The target is a co-chaperonin from an unclassified member of the Caudoviricetes, the tailed phages. The site spans several strands and their neighbouring loops, including the amino terminus, and mixes charged and hydrophobic side chains.

Target sequence: MKRIIPLNDIMIVRLIENEAVSQGGIVLTSKSVEKSIRGEVMIANTLSFDRNGERRDPLVQAGDIVVMQSGSVGTDVSDAPDDERWIAVPEDCVYYIVKEV

The starting design is a helical minibinder of 89 residues: SRRRVVAERLRVVARRAYLAGGTEEAVERALREALEIARRAGVSIEEAKEIVKKAIEAYQYDQPEKGERELANLEKVFERVAREFEAQQ

The two are predicted to dock like this:
């Protein structure tokens, strides 16, 4: 079993497929694909910086749902489990977090 | 698709137990919720278990021992909780 250890402010996020695009390459509309990307934080970042560049606790934890702008994010994680698509992405790419209460 | 929506709902449930420490009590509570979601969607109890199990296996990439504990607890309680759930339907 290998571990994935993100560096700096990088999170590892499992992409949650919306209805516009699937792994099979079916595209419903290009406009809906471009709106936002949702994902589950599989591995949280260990560093986080506020707008003044000062260190703070990371804003996410494993299990959080993050919403990010499409087309501008991260790098595919080829070490992810089969049948899943994970990306390595900076915390700063997140627009907001959805938390279960 | 509906199947994907259900799978994501079940992953939320598995995540909740993970965040609560993957304890037997947290897993049992999560499993009862997962079975209710599956029932409403027409997904079998066994399919719901496999979805939850696969979600938990991915957590081993983050914290292997915590993921293993959650998975072990799922297997420990599954048959009893599923039987009780069916009896209440």
């Amino acid at each position: 079993m290998k571990r994935i250890i993100p560096l700096n402010d990088i999170m590892i996020v499992r992409l949650i497929e919306n209805e516009a695009v699937s792994q099979g390459g079916i595209v419903l509309t290009s406009k809906s694909v471009e709106k936002s990307i949702r994902g589950e934080v599989m591995i949280a970042n260990t560093l986080s910086f506020d707008r003044n560049g000062e260190r703070r606790d990371p804003l996410v934890q494993a299990g959080d749902i993050v919403v990010m702008q499409s087309g501008s994010v991260g790098t595919d994680v080829s070490d992810a489990p089969d049948d899943e698509r994970w990306i390595a992405v900076p915390e700063d790419c997140v627009y907001y977090i959805v938390k279960e209460v | 698709s509906r199947r994907r929506v259900v799978a994501e709902r079940l992953r939320v449930v598995a995540r909740r137990a993970y965040l609560a420490g993957g304890t037997e009590e947290a897993v049992e509570r999560a499993l009862r919720e997962a079975l209710e979601i599956a029932r409403r969607a027409g997904v079998s109890i066994e399919e719901a278990k496999e979805i939850v199990k696969k979600a938990i296996e991915a957590y081993q990439y983050d914290q292997p021992e915590k993921g293993e504990r959650e998975l072990a607890n799922l297997e420990k309680v599954f048959e009893r909780v599923a039987r009780e759930f069916e009896a209440q339907q």

All structures and binding effects here are computed rather than measured. Each variant is made from the best design so far, the baseline, and compared with it.

## Arg11 to glutamate

We begin with glutamate in place of Arg11, on the binder's first helix. The arginine forms salt bridges with the target's Glu40 and Glu84, but also lies against the like-charged Arg14. The mutation leaves the binder's predicted hold looser than the baseline's. No reliable pose emerges. Reversing the charge probably costs more beside the target's glutamates than it gains beside Arg14.

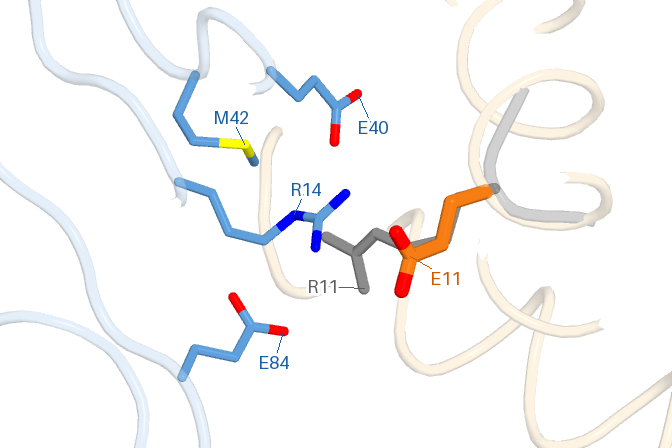
Glutamate (orange) in place of Arg11 (gray), overlaid on the baseline pose, with target Arg14, Glu40, Met42 and Glu84 (blue). Throughout, dashed lines are the polar contacts of just the one model drawn; the text goes by what most predictions agree on, which may be fewer bonds.

## Gln60 to asparagine

On the third helix, asparagine in place of Gln60 shortens a side chain that rests on the target's Met1. With this mutation, the target is predicted to be engaged less well than by the baseline. The binder's placement becomes uncertain. Asparagine keeps the amide but has one methylene fewer, so it may not reach Met1.

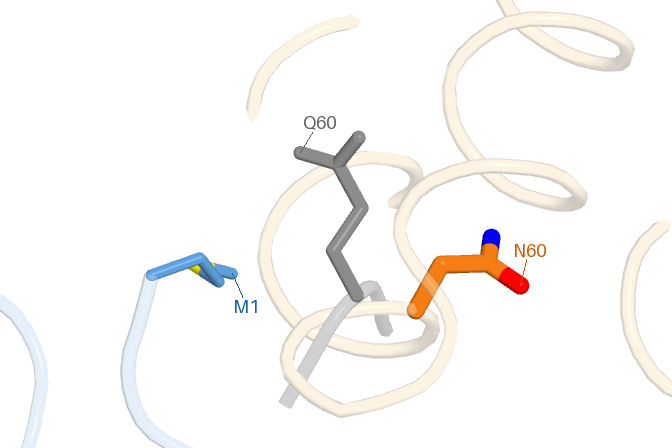
Asparagine in place of Gln60, overlaid on the baseline pose beside target Met1.

## Gln60 to phenylalanine

Phenylalanine in place of Gln60 offers the target's Met1 an aromatic ring where it had a polar neighbour. Carrying it, the binder is expected to attach less firmly. There is no dependable pose to inspect, but hydrophobic bulk apparently cannot stand in for glutamine's shape or polarity.

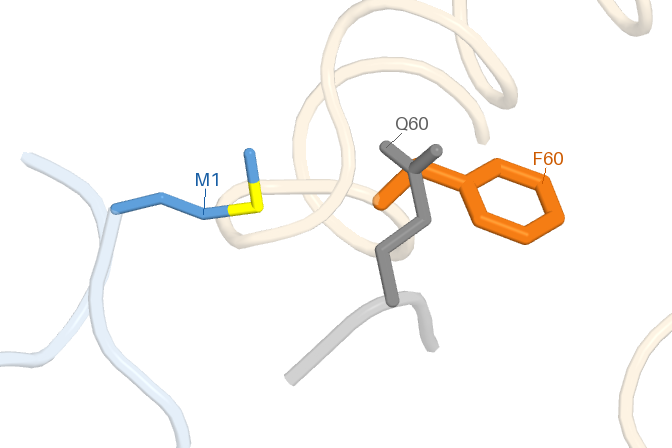
Phenylalanine in place of Gln60, with target Met1.

## Tyr61 to histidine

Next comes histidine in place of Tyr61, whose ring extends from the third helix to the target's Met1, Ile4, Pro81 and Trp86. The effect on this binder is to lower its predicted affinity. The complex is poorly defined, and the smaller, more polar imidazole is probably a poor filling for this hydrophobic patch.

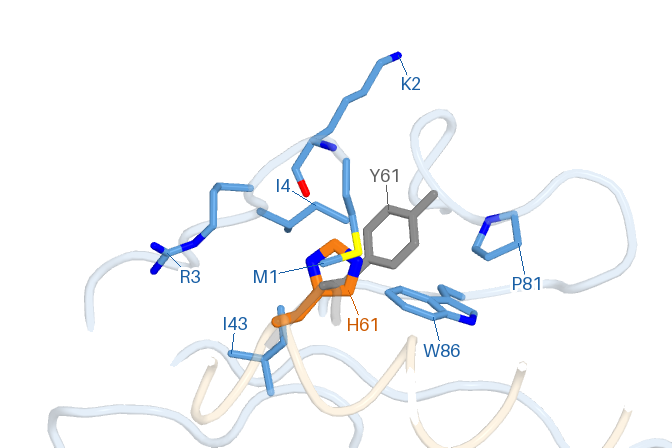
Histidine in place of Tyr61, with target residues including Met1, Ile4, Pro81 and Trp86.

## Glu8 to methionine

Methionine in place of Glu8 changes a first-helix residue that pairs with the target's Arg14 and leans on its Ile16. Bearing this mutation, the binder is predicted to bind less strongly. It finds no convincing pose. Methionine might suit Ile16, but that seems not to repay the lost salt bridge.

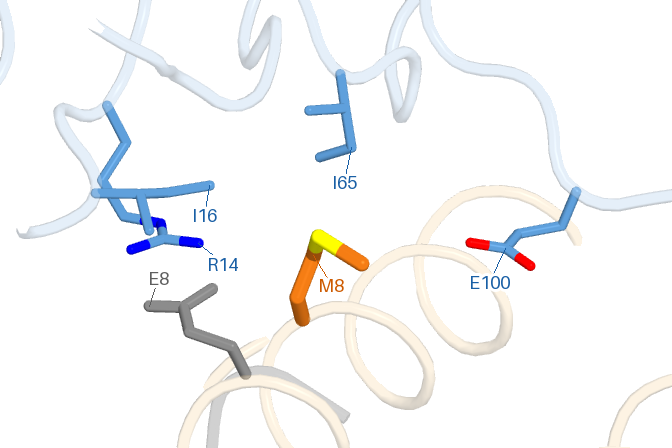
Methionine in place of Glu8, with target Arg14, Ile16, Ile65 and Glu100.

## Arg15 to lysine

Farther along that helix, we have lysine in place of Arg15. The arginine bridges to the target's Glu40, hydrogen-bonds to the backbone of Gly63, and lies against Gly63 and Ile65. The swap deserves a look, because it improves predicted binding, and this variant becomes the baseline.

Lysine keeps the salt bridge and the Gly63 interactions but leaves Ile65, while the binder's Tyr59 now packs against Glu40. The slimmer charged group may let its neighbours settle more closely around that glutamate.

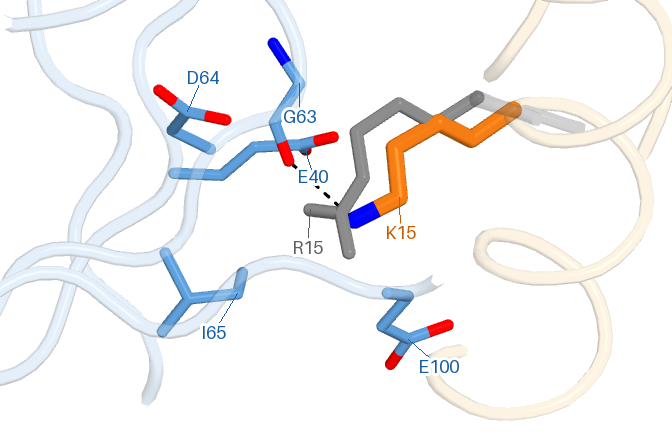
Lysine in place of Arg15, with target residues including Glu40, Gly63 and Ile65.

## Asp62 to asparagine

Asparagine in place of Asp62 neutralises a third-helix residue that touches the target's Ala62. This leaves the modelled hold far looser than the baseline's, with no trustworthy pose. A contact with alanine does not explain so large a loss, though the charge may help organise the binder itself.

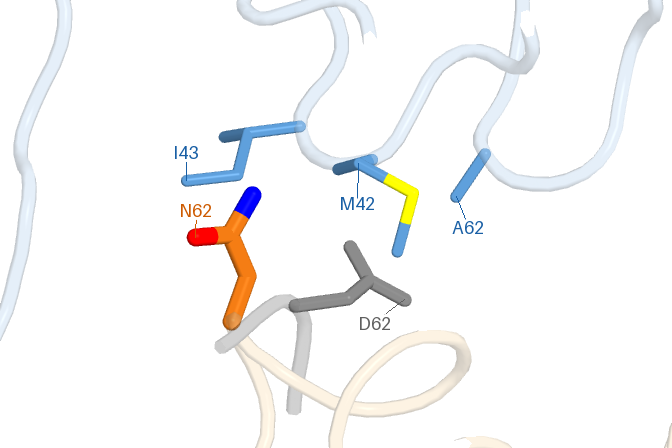
Asparagine in place of Asp62, with target Met42, Ile43 and Ala62.

## Tyr59 to phenylalanine

Phenylalanine in place of Tyr59, also on the third helix, removes a hydroxyl that hydrogen-bonds to the target's Glu40. The tyrosine also packs against Glu40 and Met42. With phenylalanine there, the target is predicted to be engaged far better, and the mutation is carried forward.

The ring keeps its packing partners and adds the target's Gly63. A hydroxyl must shed water to enter an interface, and this one may not have repaid that cost, particularly when Glu40 already has charged partners on the binder.

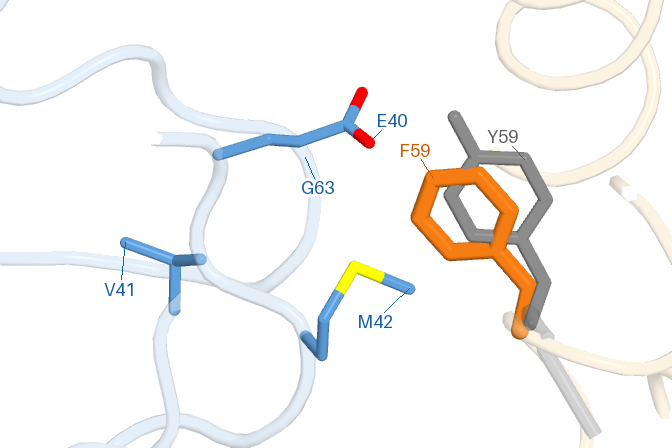
Phenylalanine in place of Tyr59, with target Glu40, Val41, Met42 and Gly63.

## Ala58 to serine

Next door, serine in place of Ala58 adds a hydroxyl to a residue that only grazes the target's Met42, Glu84 and Trp86. Carrying serine, the binder is expected to attach more firmly, so it joins the baseline.

Serine brushes the same residues just as lightly, and the binder's Phe59 loses its packing with Met42 and Gly63. The contacts do not explain this gain, and they caution against crediting phenylalanine's earlier success to Gly63 alone.

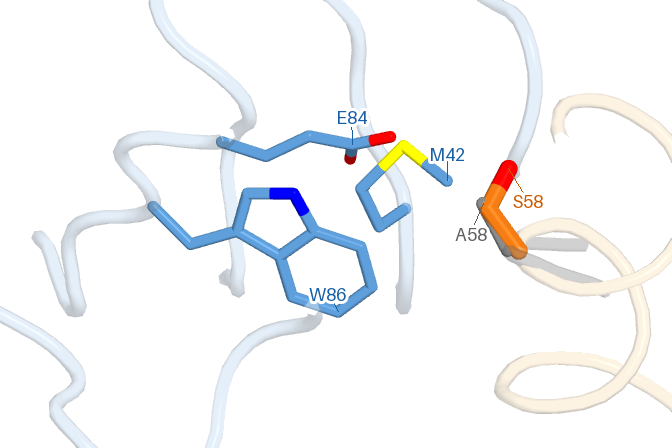
Serine in place of Ala58, with target Met42, Glu84 and Trp86.

## Lys15 to arginine

Arginine in place of Lys15 restores the starting residue. The lysine lies against the target's Glu40 and Gly63, with a salt bridge to the former and a hydrogen bond to the latter's backbone. Here the reversal raises predicted affinity, and arginine is kept.

It retains the salt bridge and the Gly63 packing without the backbone hydrogen bond, so the contacts show no obvious advantage. Since lysine was preferred before Phe59 and Ser58 arrived, the better cation seems to depend on its surroundings.

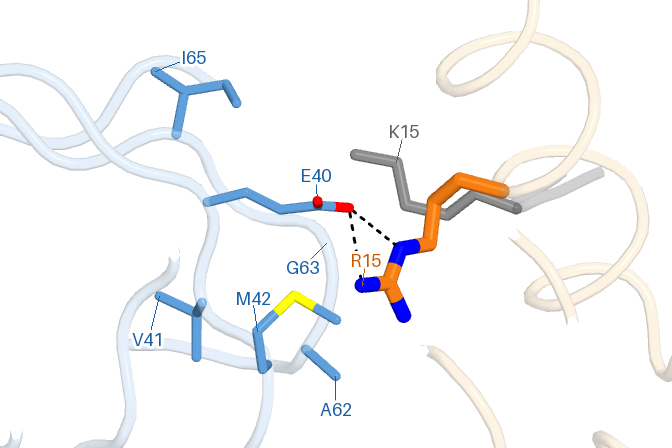
Arginine in place of Lys15, with target residues including Glu40 and Gly63.

## Arg15 to proline

Now proline goes in place of Arg15, which pairs with the target's Glu40 and touches Gly63. Bearing proline, the binder is predicted to bind far less strongly, and its position on the target is unresolved. Proline lacks both the charge shared by arginine and lysine and a backbone amide hydrogen, so it probably disturbs the first helix as well as losing the salt bridge.

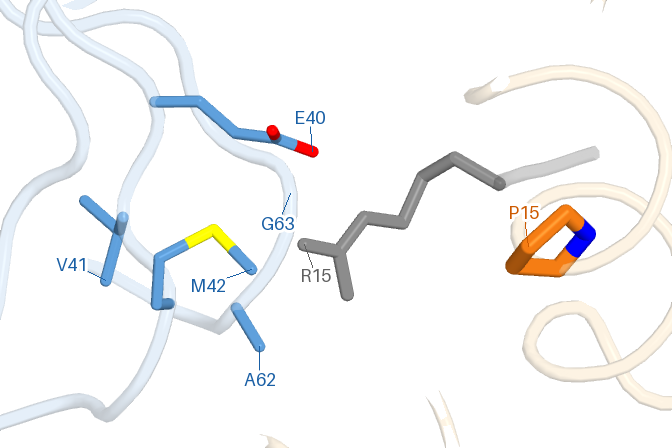
Proline in place of Arg15, overlaid on the baseline pose near target Glu40 and Gly63.

## Arg16 to valine

Valine in place of Arg16 removes the first helix's salt bridge to the target's Glu100. This mutation merits attention because it greatly impairs predicted binding. No clear binding mode remains. The lost charge pair is a plausible cause, although β-branched valine is also a weaker helix former.

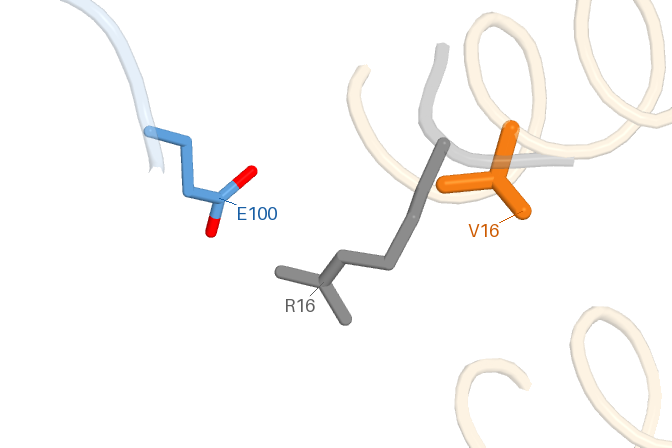
Valine in place of Arg16, overlaid on the baseline pose beside target Glu100.

## Glu8 to leucine

Leucine in place of Glu8 puts a hydrocarbon where the baseline has a salt bridge to the target's Arg14. It leaves the computed hold far looser, and the binder cannot be placed reliably. Leucine, like methionine, is comfortable in a helix, which points to the missing charge as the likely problem.

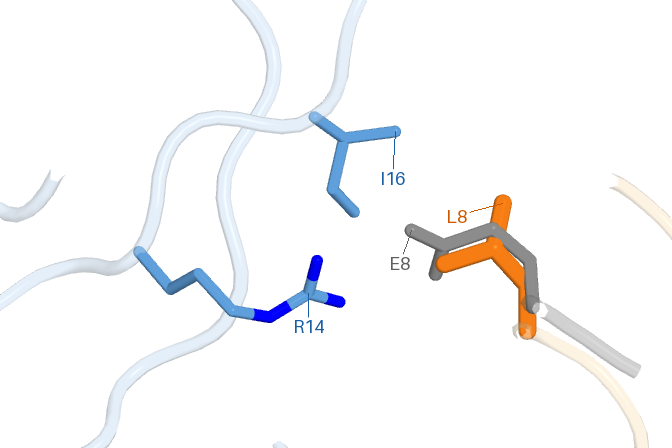
Leucine in place of Glu8, overlaid on the baseline pose with target Arg14 and Ile16.

## Gln60 to asparagine, alongside Ser58 and Phe59

Asparagine in place of Gln60 returns on the current baseline, where glutamine still contacts the target's Met1. With it, the target is predicted to be engaged far worse.

This time there is a pose to read. Asparagine leaves Met1 and only skims the target's Lys2 and Arg3. The binder's Tyr61 gains packing with Lys2 and a backbone-to-backbone hydrogen bond with Ile4, but loses Ile43. The target's Ala62 meets binder Arg15 instead of Asp62, and binder Pro64 comes off Met1. Glutamine's reach may keep this whole region seated, and the new contacts apparently do not compensate.

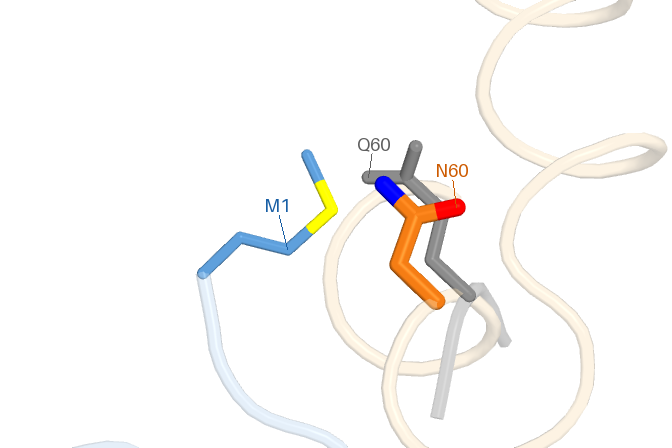
Asparagine in place of Gln60, with target Met1.

## Arg11 to tryptophan

Tryptophan in place of Arg11 replaces a side chain that now lies along the target's Arg14 and Glu40 and bridges to Glu40 and Glu84. Carrying it, the binder is expected to attach far less firmly. No credible pose results. An indole could in principle stack on Arg14, but it cannot make the salt bridges and may be too bulky.

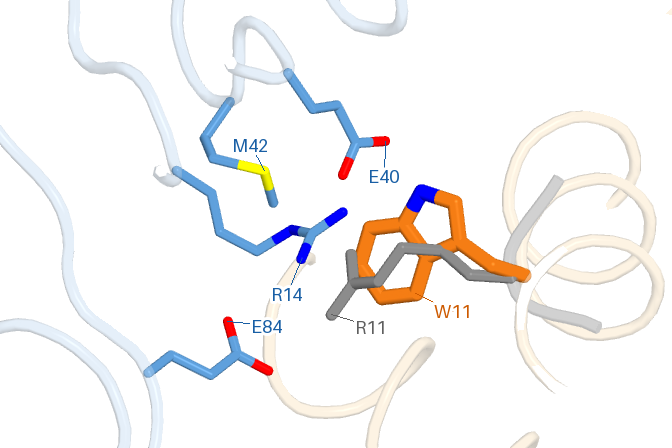
Tryptophan in place of Arg11, overlaid on the baseline pose with target Arg14, Glu40, Met42 and Glu84.

## Glu8 to isoleucine

Isoleucine in place of Glu8 exchanges the partner of the target's Arg14 for a β-branched hydrophobe. The result is a sharply lower predicted affinity, with no well-defined complex. Methionine, leucine and isoleucine differ in shape yet all fall short, which suggests that the carboxylate is what matters.

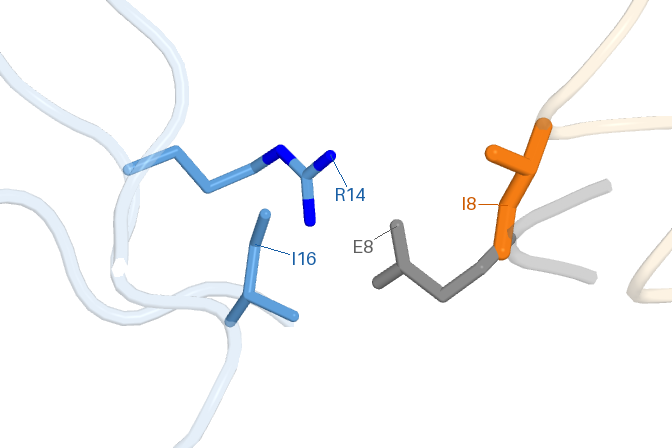
Isoleucine in place of Glu8, with target Arg14 and Ile16.

## Arg11 to glycine

Glycine in place of Arg11 removes the side chain altogether, taking away both the like charge beside the target's Arg14 and the bridges to Glu40 and Glu84. Bearing glycine, the binder is predicted to bind far less strongly, and its pose is uncertain. Glycine may loosen the helix, but the lost salt bridges are the simplest explanation that also covers glutamate and tryptophan.

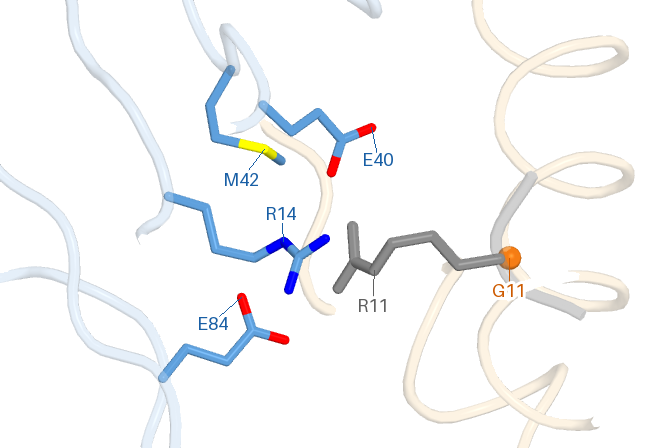
Glycine in place of Arg11, overlaid on the baseline pose with target Arg14, Glu40, Met42 and Glu84.

## What the target favours

The best design overall carries serine in place of Ala58 and phenylalanine in place of Tyr59, with position 15 back at arginine. It is predicted to bind far better than the start, through a confidently modelled interface.

Final sequence: SRRRVVAERLRVVARRAYLAGGTEEAVERALREALEIARRAGVSIEEAKEIVKKAIESFQYDQPEKGERELANLEKVFERVAREFEAQQ

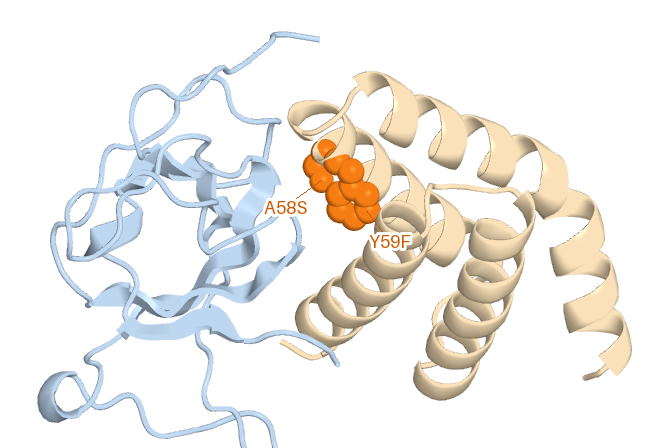
The final complex, with the target pale blue, the binder pale orange, and the changed side chains, Ser58 and Phe59, as orange spheres.

On the binder's first helix, the predictions favour complementary charge: Glu8 facing the target's Arg14, Arg11 reaching Glu40 and Glu84, and Arg16 meeting Glu100. Position 15 suits a long cation directed at Glu40, with arginine preferred once Ser58 and Phe59 are present.

On the third helix, they favour close packing. Tyr61 covers the target's Met1, Ile4, Ile43, Pro81 and Trp86, while the binder's Gln60 and nearby Pro64 rest on Met1. Phenylalanine is strongly preferred to tyrosine at 59. Serine at 58 and aspartate at 62 are also favoured, for reasons the contacts leave open.

The predictions argue against trading salt bridges for hydrophobic side chains, putting proline or glycine at the first helix's contact positions, or shrinking the ring at 61. Even conservative mutations need care here, since asparagine at either 60 or 62 can cost much of the predicted binding.